User: The target is a DUF1330 domain-containing protein from Pseudomonadota: MPAYMIVEVETTDEALMAEYRKHTPGLVAKFGGKFIVRGGKTRTLEGGWTPPRVVVLEFPSYEAAEKFYESPEYKPVLEMRLKAGKSKAILVDGHSG

The starting nanobody is: QVQLVESGGGLVQAGGSLRLSCAASGRTSNIRIMGWFRQAPGKERDIVAAILIGFDVTYYADSVKGRFTISRDNAKNTVYLQMNSLKPEDTAVYYCNAYLYDPRTGAMQYSWGQGTQVTVSS

Predicted structure:
Amino acid sequence: MPAYMIVEVETTDEALMAEYRKHTPGLVAKFGGKFIVRGGKTRTLEGGWTPPRVVVLEFPSYEAAEKFYESPEYKPVLEMRLKAGKSKAILVDGHSG
Amino acid sequence: QVQLVESGGGLVQAGGSLRLSCAASGRTSNIRIMGWFRQAPGKERDIVAAILIGFDVTYYADSVKGRFTISRDNAKNTVYLQMNSLKPEDTAVYYCNAYLYDPRTGAMQYSWGQGTQVTVSS
Repeated sequence: MPAYMIVEVETTDEALMAEYRKHTPGLVAKFGGKFIVRGGKTRTLEGGWTPPRVVVLEFPSYEAAEKFYESPEYKPVLEMRLKAGKSKAILVDGHSG
Repeated sequence: QVQLVESGGGLVQAGGSLRLSCAASGRTSNIRIMGWFRQAPGKERDIVAAILIGFDVTYYADSVKGRFTISRDNAKNTVYLQMNSLKPEDTAVYYCNAYLYDPRTGAMQYSWGQGTQVTVSS
């Protein structure tokens, strides 16, 4: 059952964030994931939620997403995003139904 | 391809310091991250510290924050791990690691050194 990583990103260092983005497609794919939203257009419908950029990754399972996020390979890459801006991220299980 | 040679390991008493070095040679132009992993007997190899080439970005495992410092000599393609306030729990084989990324093809690969023993006696 698929699981999803939802990330909101505000960039403060464009060069460092650009470097981060070079590495994530390969790492995400290594753990069986794919981008299904990668900074697409957003429109606030209610609740005042206005994230500047949204990324959604799909993984084959919740465990695969956890392995990606906690991997030794991703840890130093993640430091680039954390230094290059402000972000919020959650993992959420998919619906089989 | 890329060869990594570690040095600086040895025996030290708890509270002491050691400085590990890792020299990279060969086709080094695609190295993006260099770092250190360690493996204690019966344990999995785990990341200790890493440094991003070309940016001021470092990573440290929680167990070593404040005690270990990773640094790089750009002119020599060499990274260092300064290990202070050593504890018996730091006893392990320390491996240098390089993460290579080819931006033309998107290819990723890891290169590993042969390791250097660090033993911290109580």

Where do they meet?

Reply: On a helical face of the target, spanning Ala15 to Leu27 and Pro72 to Lys83. The nanobody uses all three CDRs and some framework, and is numbered sequentially rather than by an antibody scheme. All structures and binding outcomes here are computed, not measured.

User: What do Tyr59Arg and Tyr101Lys do to the nanobody?

Reply: The mutant ranks far lower than the start, with no reliable pose. Originally, Tyr59 in CDR2 lies against target Lys75, Pro76 and Glu79, while Tyr101 in CDR3 touches target Lys22 and His23 and hydrogen-bonds to the Lys22 backbone. Swapping either ring for a flexible cation could be responsible.

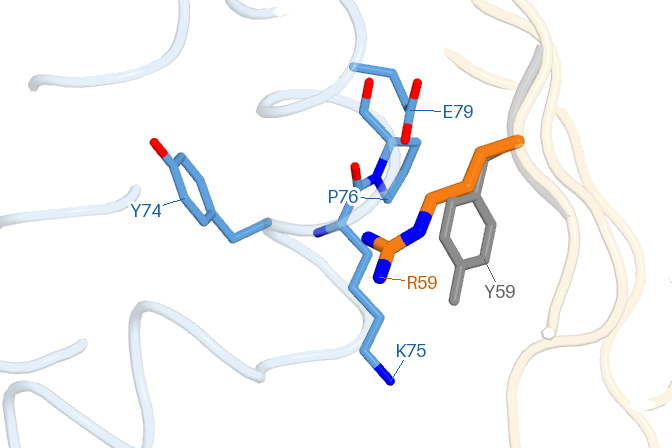
Tyr59Arg on the earlier pose by target Lys75, Pro76 and Glu79, with old side chain gray, new orange and target blue. These views use one predicted model apiece and draw its polar contacts as dashes; the text goes by what most predictions agree on, which may be fewer bonds.

User: What about Tyr110Val in CDR3?

Reply: Predicted affinity rises, making this the best design so far. Tyr110 rests on target Glu73, whereas valine has no persistent contact. Binder Ile33 gains target His23, and Tyr99 leaves that histidine. Removing the ring may let the interface settle differently, though the contacts offer no clear explanation.

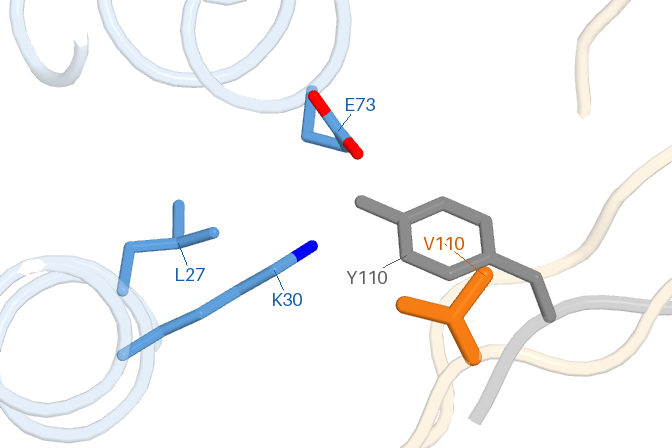
Tyr110Val near target Leu27, Lys30 and Glu73.

User: Building on that, Ile33Gln with Val57Ile?

Reply: The pair is predicted to be neutral, so Tyr110Val alone carries forward. In CDR1, Ile33 touches target His23 and Met80, while glutamine touches Pro76 instead. In CDR2, isoleucine preserves Val57's contacts with target Leu16 and Lys83, as suits a similar hydrophobic side chain.

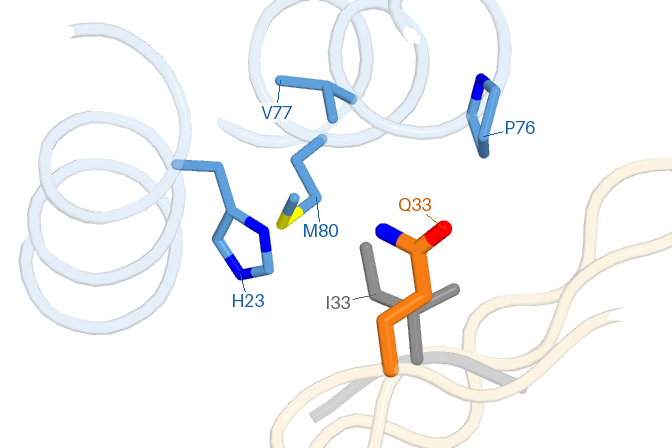
Ile33Gln among target His23, Pro76, Val77 and Met80.

User: And Ile33Leu with Tyr59Asp?

Reply: This mutant scores far below the best design so far. No dependable pose shows what replaces Ile33's contacts with target His23 and Met80, or Tyr59's with Lys75, Pro76 and Glu79. Aspartate is the more drastic change, but this pair cannot separate the two.

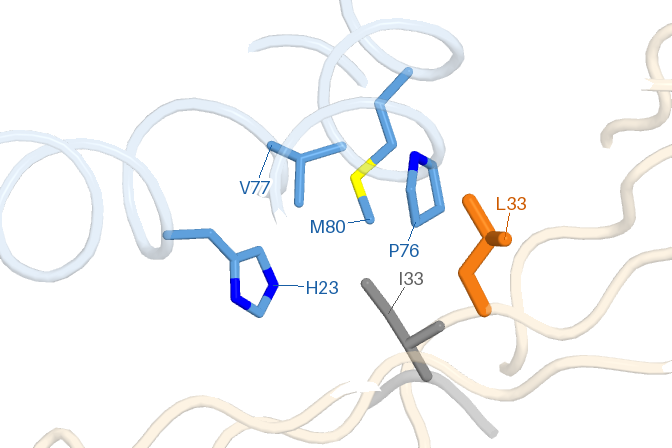
Ile33Leu near target His23, Pro76, Val77 and Met80.

User: How do Leu52Tyr and Tyr99Phe fare?

Reply: Together they are computed to be strongly unfavorable. Tyr52 keeps leucine's contact with target Met80 and adds a hydrogen bond to the Pro76 backbone. Phe99 stays against target Glu73 and Val77 and reaches Pro76, but lacks the hydroxyl that bonds to the Glu73 backbone. Crowding at 52 is possible, though neither substitution is isolated.

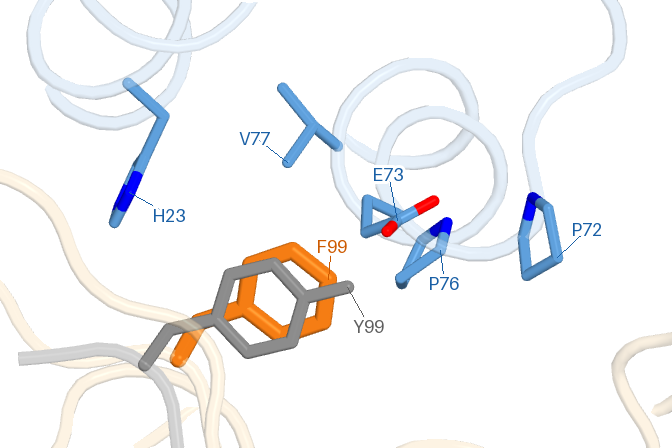
Tyr99Phe beside target Glu73, Pro76 and Val77.

User: What does Tyr59Asp do alone?

Reply: Predicted affinity falls sharply, and the pose is again uncertain. A short carboxylate probably cannot cover target Lys75 and Pro76 as the ring does, and Glu79 may repel it. This substitution could suffice to explain the earlier result with Ile33Leu.

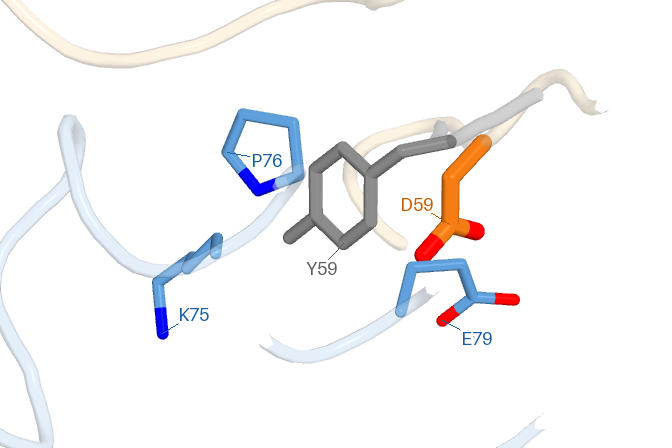
Tyr59Asp on the earlier pose, by target Lys75, Pro76 and Glu79.

User: What about Met108Phe in CDR3?

Reply: It ranks level with the best design so far, so methionine stays. Both side chains touch target His23 and Leu27, and the ring adds Gly26 without a predicted benefit.

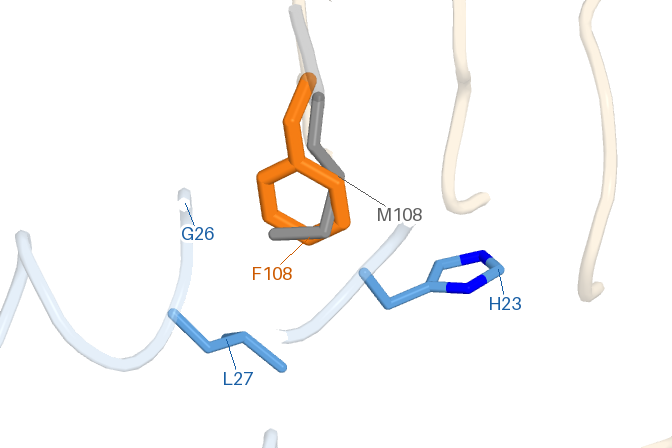
Met108Phe against target His23, Gly26 and Leu27.

User: And Tyr59Lys?

Reply: It is predicted to be deleterious. Lysine forms a salt bridge with target Glu79 but gives up Lys75 and Pro76. With both charges ranking below tyrosine, the ring's broad contact seems more valuable than charge pairing.

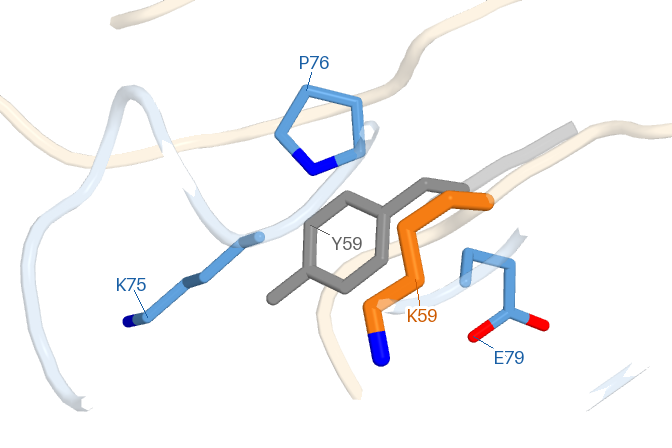
Tyr59Lys by target Lys75, Pro76 and Glu79.

User: What happens with Leu52Ser in CDR2?

Reply: Predicted affinity is about unchanged, and leucine is retained. Serine only grazes target Met80, which leucine rests against, but binder Val57 picks up that methionine and may compensate.

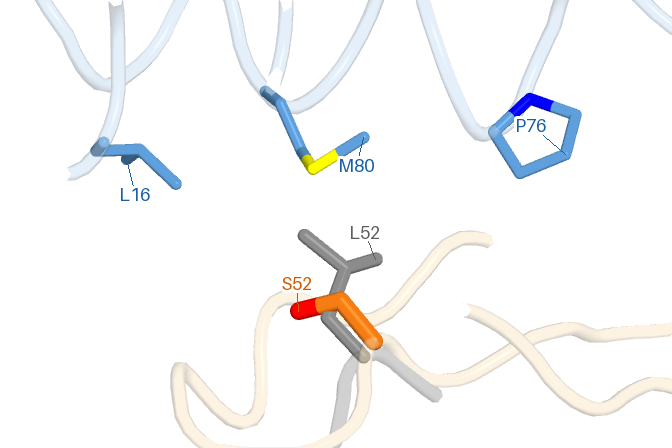
Leu52Ser near target Leu16, Pro76 and Met80.

User: Ile33Tyr together with Val57Arg?

Reply: The mutant ranks much lower and has no trustworthy pose. Tyrosine adds bulk where Ile33 meets target His23 and Met80, and arginine brings positive charge where Val57 meets Leu16 and Lys83. Crowding or repulsion could each contribute.

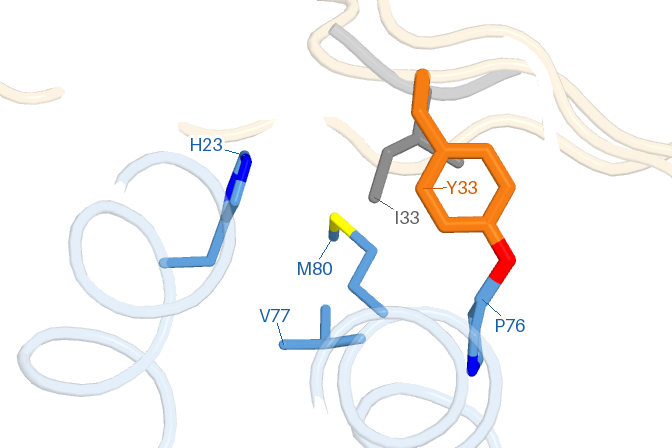
Ile33Tyr among target His23, Pro76, Val77 and Met80.

User: What about Leu100Val and Ala107Leu, both in CDR3?

Reply: They are computed to be favorable, and both join Tyr110Val in the best design so far. Neither original residue has a lasting target contact, nor does Val100, while Leu107 just brushes target Pro25 and Gly26. Binder Tyr99 regains target His23, and Met108 trades Leu27 for Lys22. The loop may sit better, but neither substitution can be credited individually.

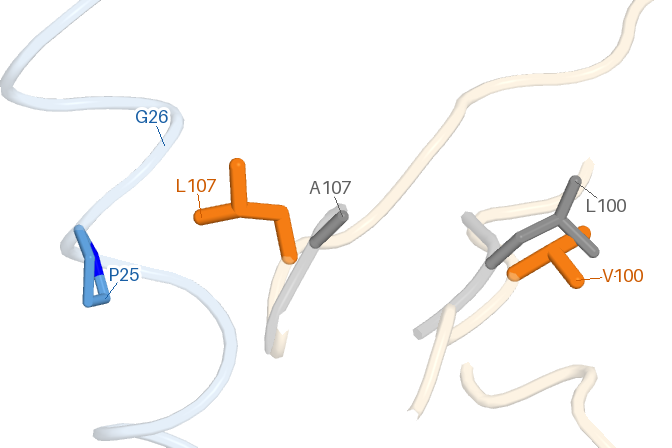
Ala107Leu and Leu100Val, with target Pro25 and Gly26.

User: On that background, Ile33Phe?

Reply: It scores below the best design so far. The ring keeps isoleucine's contact with target His23 and adds Pro76 and Met80, but binder Tyr99 loses His23, Val77 and its bond to the Glu73 backbone. The extra bulk may disturb the fit between the helices.

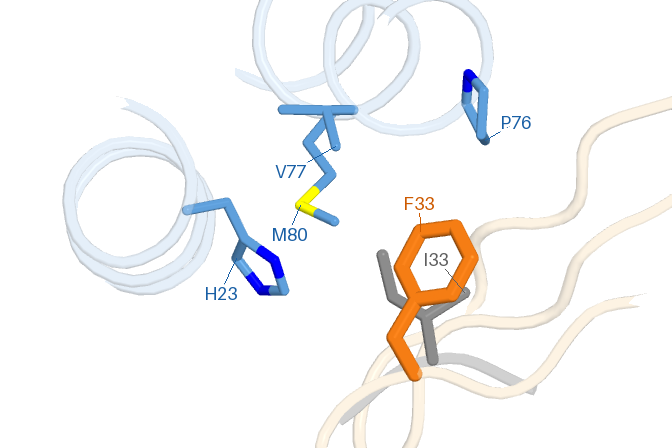
Ile33Phe among target His23, Pro76, Val77 and Met80.

User: And Arg32Val with Tyr99Met?

Reply: Predicted affinity falls steeply. Arg32, in CDR1, forms a salt bridge with target Glu19 despite the like charge of nearby Lys22, while valine only rests against Glu19 and His23. Met99 skims target His23 and Glu73, losing tyrosine's hydrogen bond and Val77 contact. Either loss might matter.

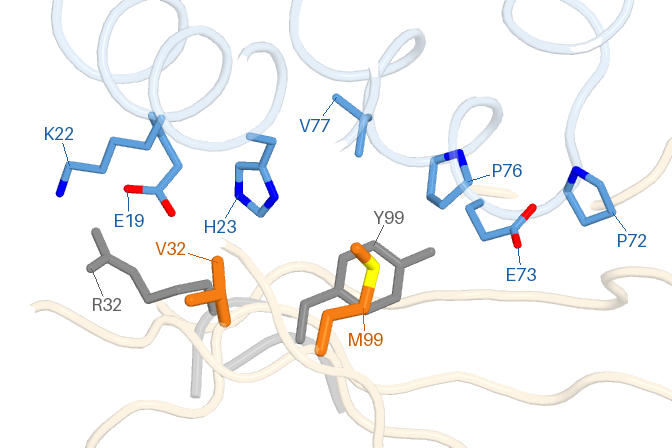
Arg32Val and Tyr99Met near target Glu19, His23, Glu73 and Val77.

User: How does Met108Phe fare in this background?

Reply: It is again predicted to be neutral, and methionine remains. Both residues now lie against target Lys22 and His23, suggesting that either large hydrophobic side chain serves.

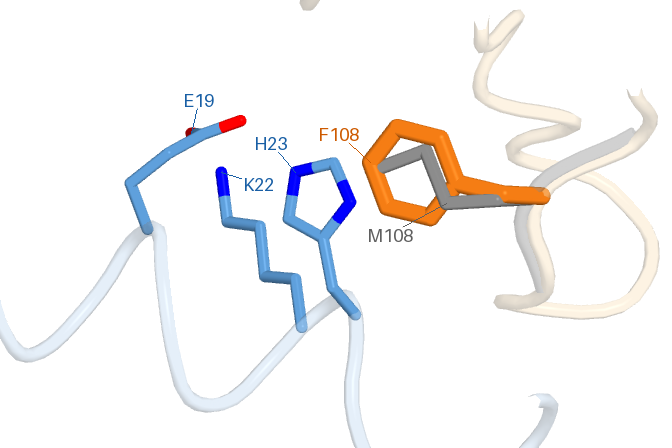
Met108Phe beside target Glu19, Lys22 and His23.

User: What about Tyr99Gly?

Reply: It scores about the same, so tyrosine stays. Glycine gives up target His23, Val77 and the Glu73 backbone bond, while binder Tyr101 regains target Lys22. Tyr99's contacts therefore look dispensable, which casts suspicion on Leu52Tyr and Arg32Val in the earlier pairs, without proving either responsible.

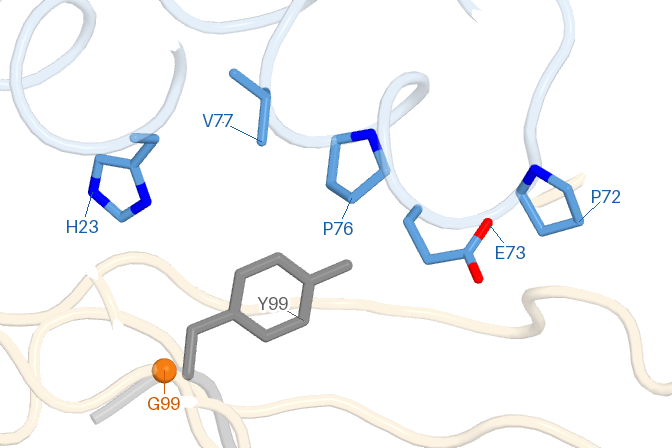
Tyr99Gly near target His23, Glu73 and Val77.

User: And Arg32Trp?

Reply: This substitution is computed to be highly unfavorable. Tryptophan reaches target His23, Val77 and Met80, but the Glu19 salt bridge disappears, and binder Ile33 and Tyr99 lose His23. Both replacements tried at 32 remove that bridge, suggesting it matters, although bulk may also hurt here.

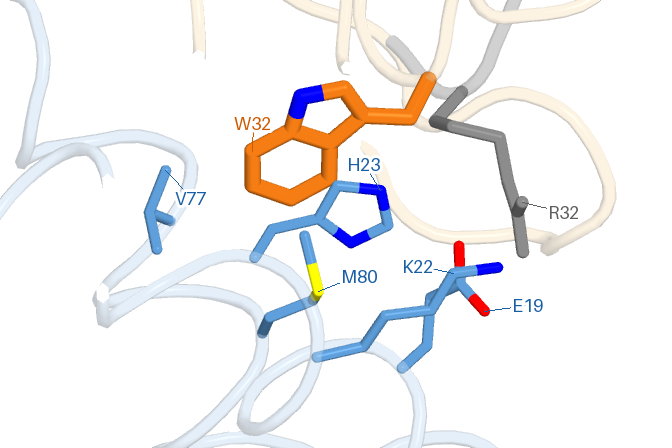
Arg32Trp near target Glu19, His23, Val77 and Met80.

User: What does Leu52Ser do in this background?

Reply: Predicted affinity holds steady, so leucine is kept. Serine, like leucine, touches target Met80, and binder Val57 again gains that contact, apparently making a large residue at 52 unnecessary.

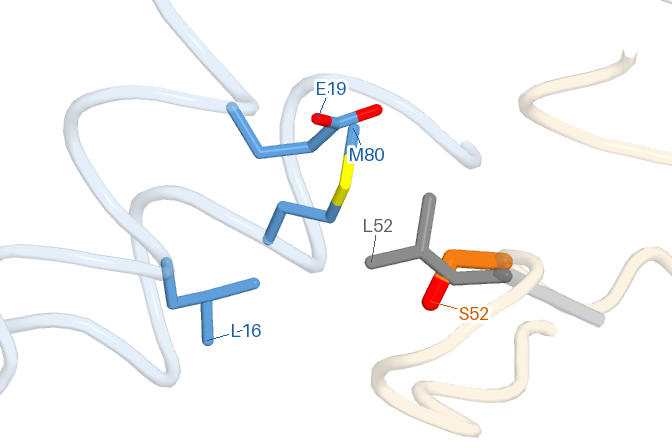
Leu52Ser near target Leu16, Glu19 and Met80.

User: Which design is best overall?

Reply: The one carrying Leu100Val, Ala107Leu and Tyr110Val, which ranks far higher than the start and has a confidently predicted interface: QVQLVESGGGLVQAGGSLRLSCAASGRTSNIRIMGWFRQAPGKERDIVAAILIGFDVTYYADSVKGRFTISRDNAKNTVYLQMNSLKPEDTAVYYCNAYVYDPRTGLMQVSWGQGTQVTVSS

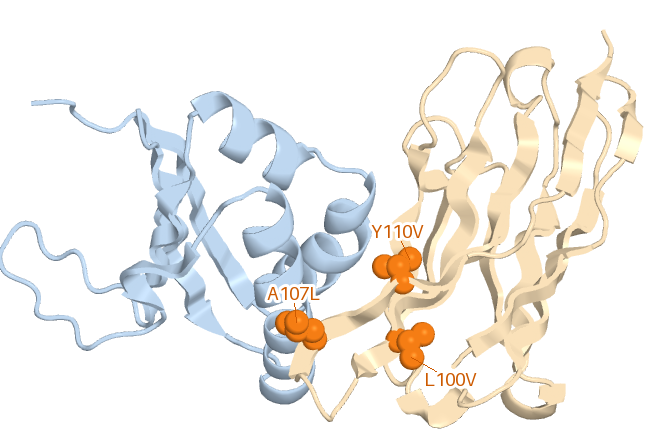
The final complex, with target pale blue, binder pale orange and side chains differing from the start as orange spheres.

User: What does this target want from a binder?

Reply: The predictions favor an aromatic ring at binder position 59 over target Lys75 and Pro76, and arginine at 32 paired with target Glu19. Hydrophobic residues supply much of the rest. Binder Phe55 and Val57 cover target Leu16, while Phe37, Ile47 and Ala50 lie along target Pro72 to Pro76, though of these only Val57 is varied.

Around target His23, the predictions favor a moderate size at binder position 33 and accept methionine or phenylalanine at 108. Positions 52 and 99 tolerate small residues. In CDR3, they prefer valine to tyrosine at 110, and Val100 with Leu107, although these hardly touch the target. They argue against charge at 59, tryptophan at 32 and phenylalanine at 33, even when those side chains make new contacts.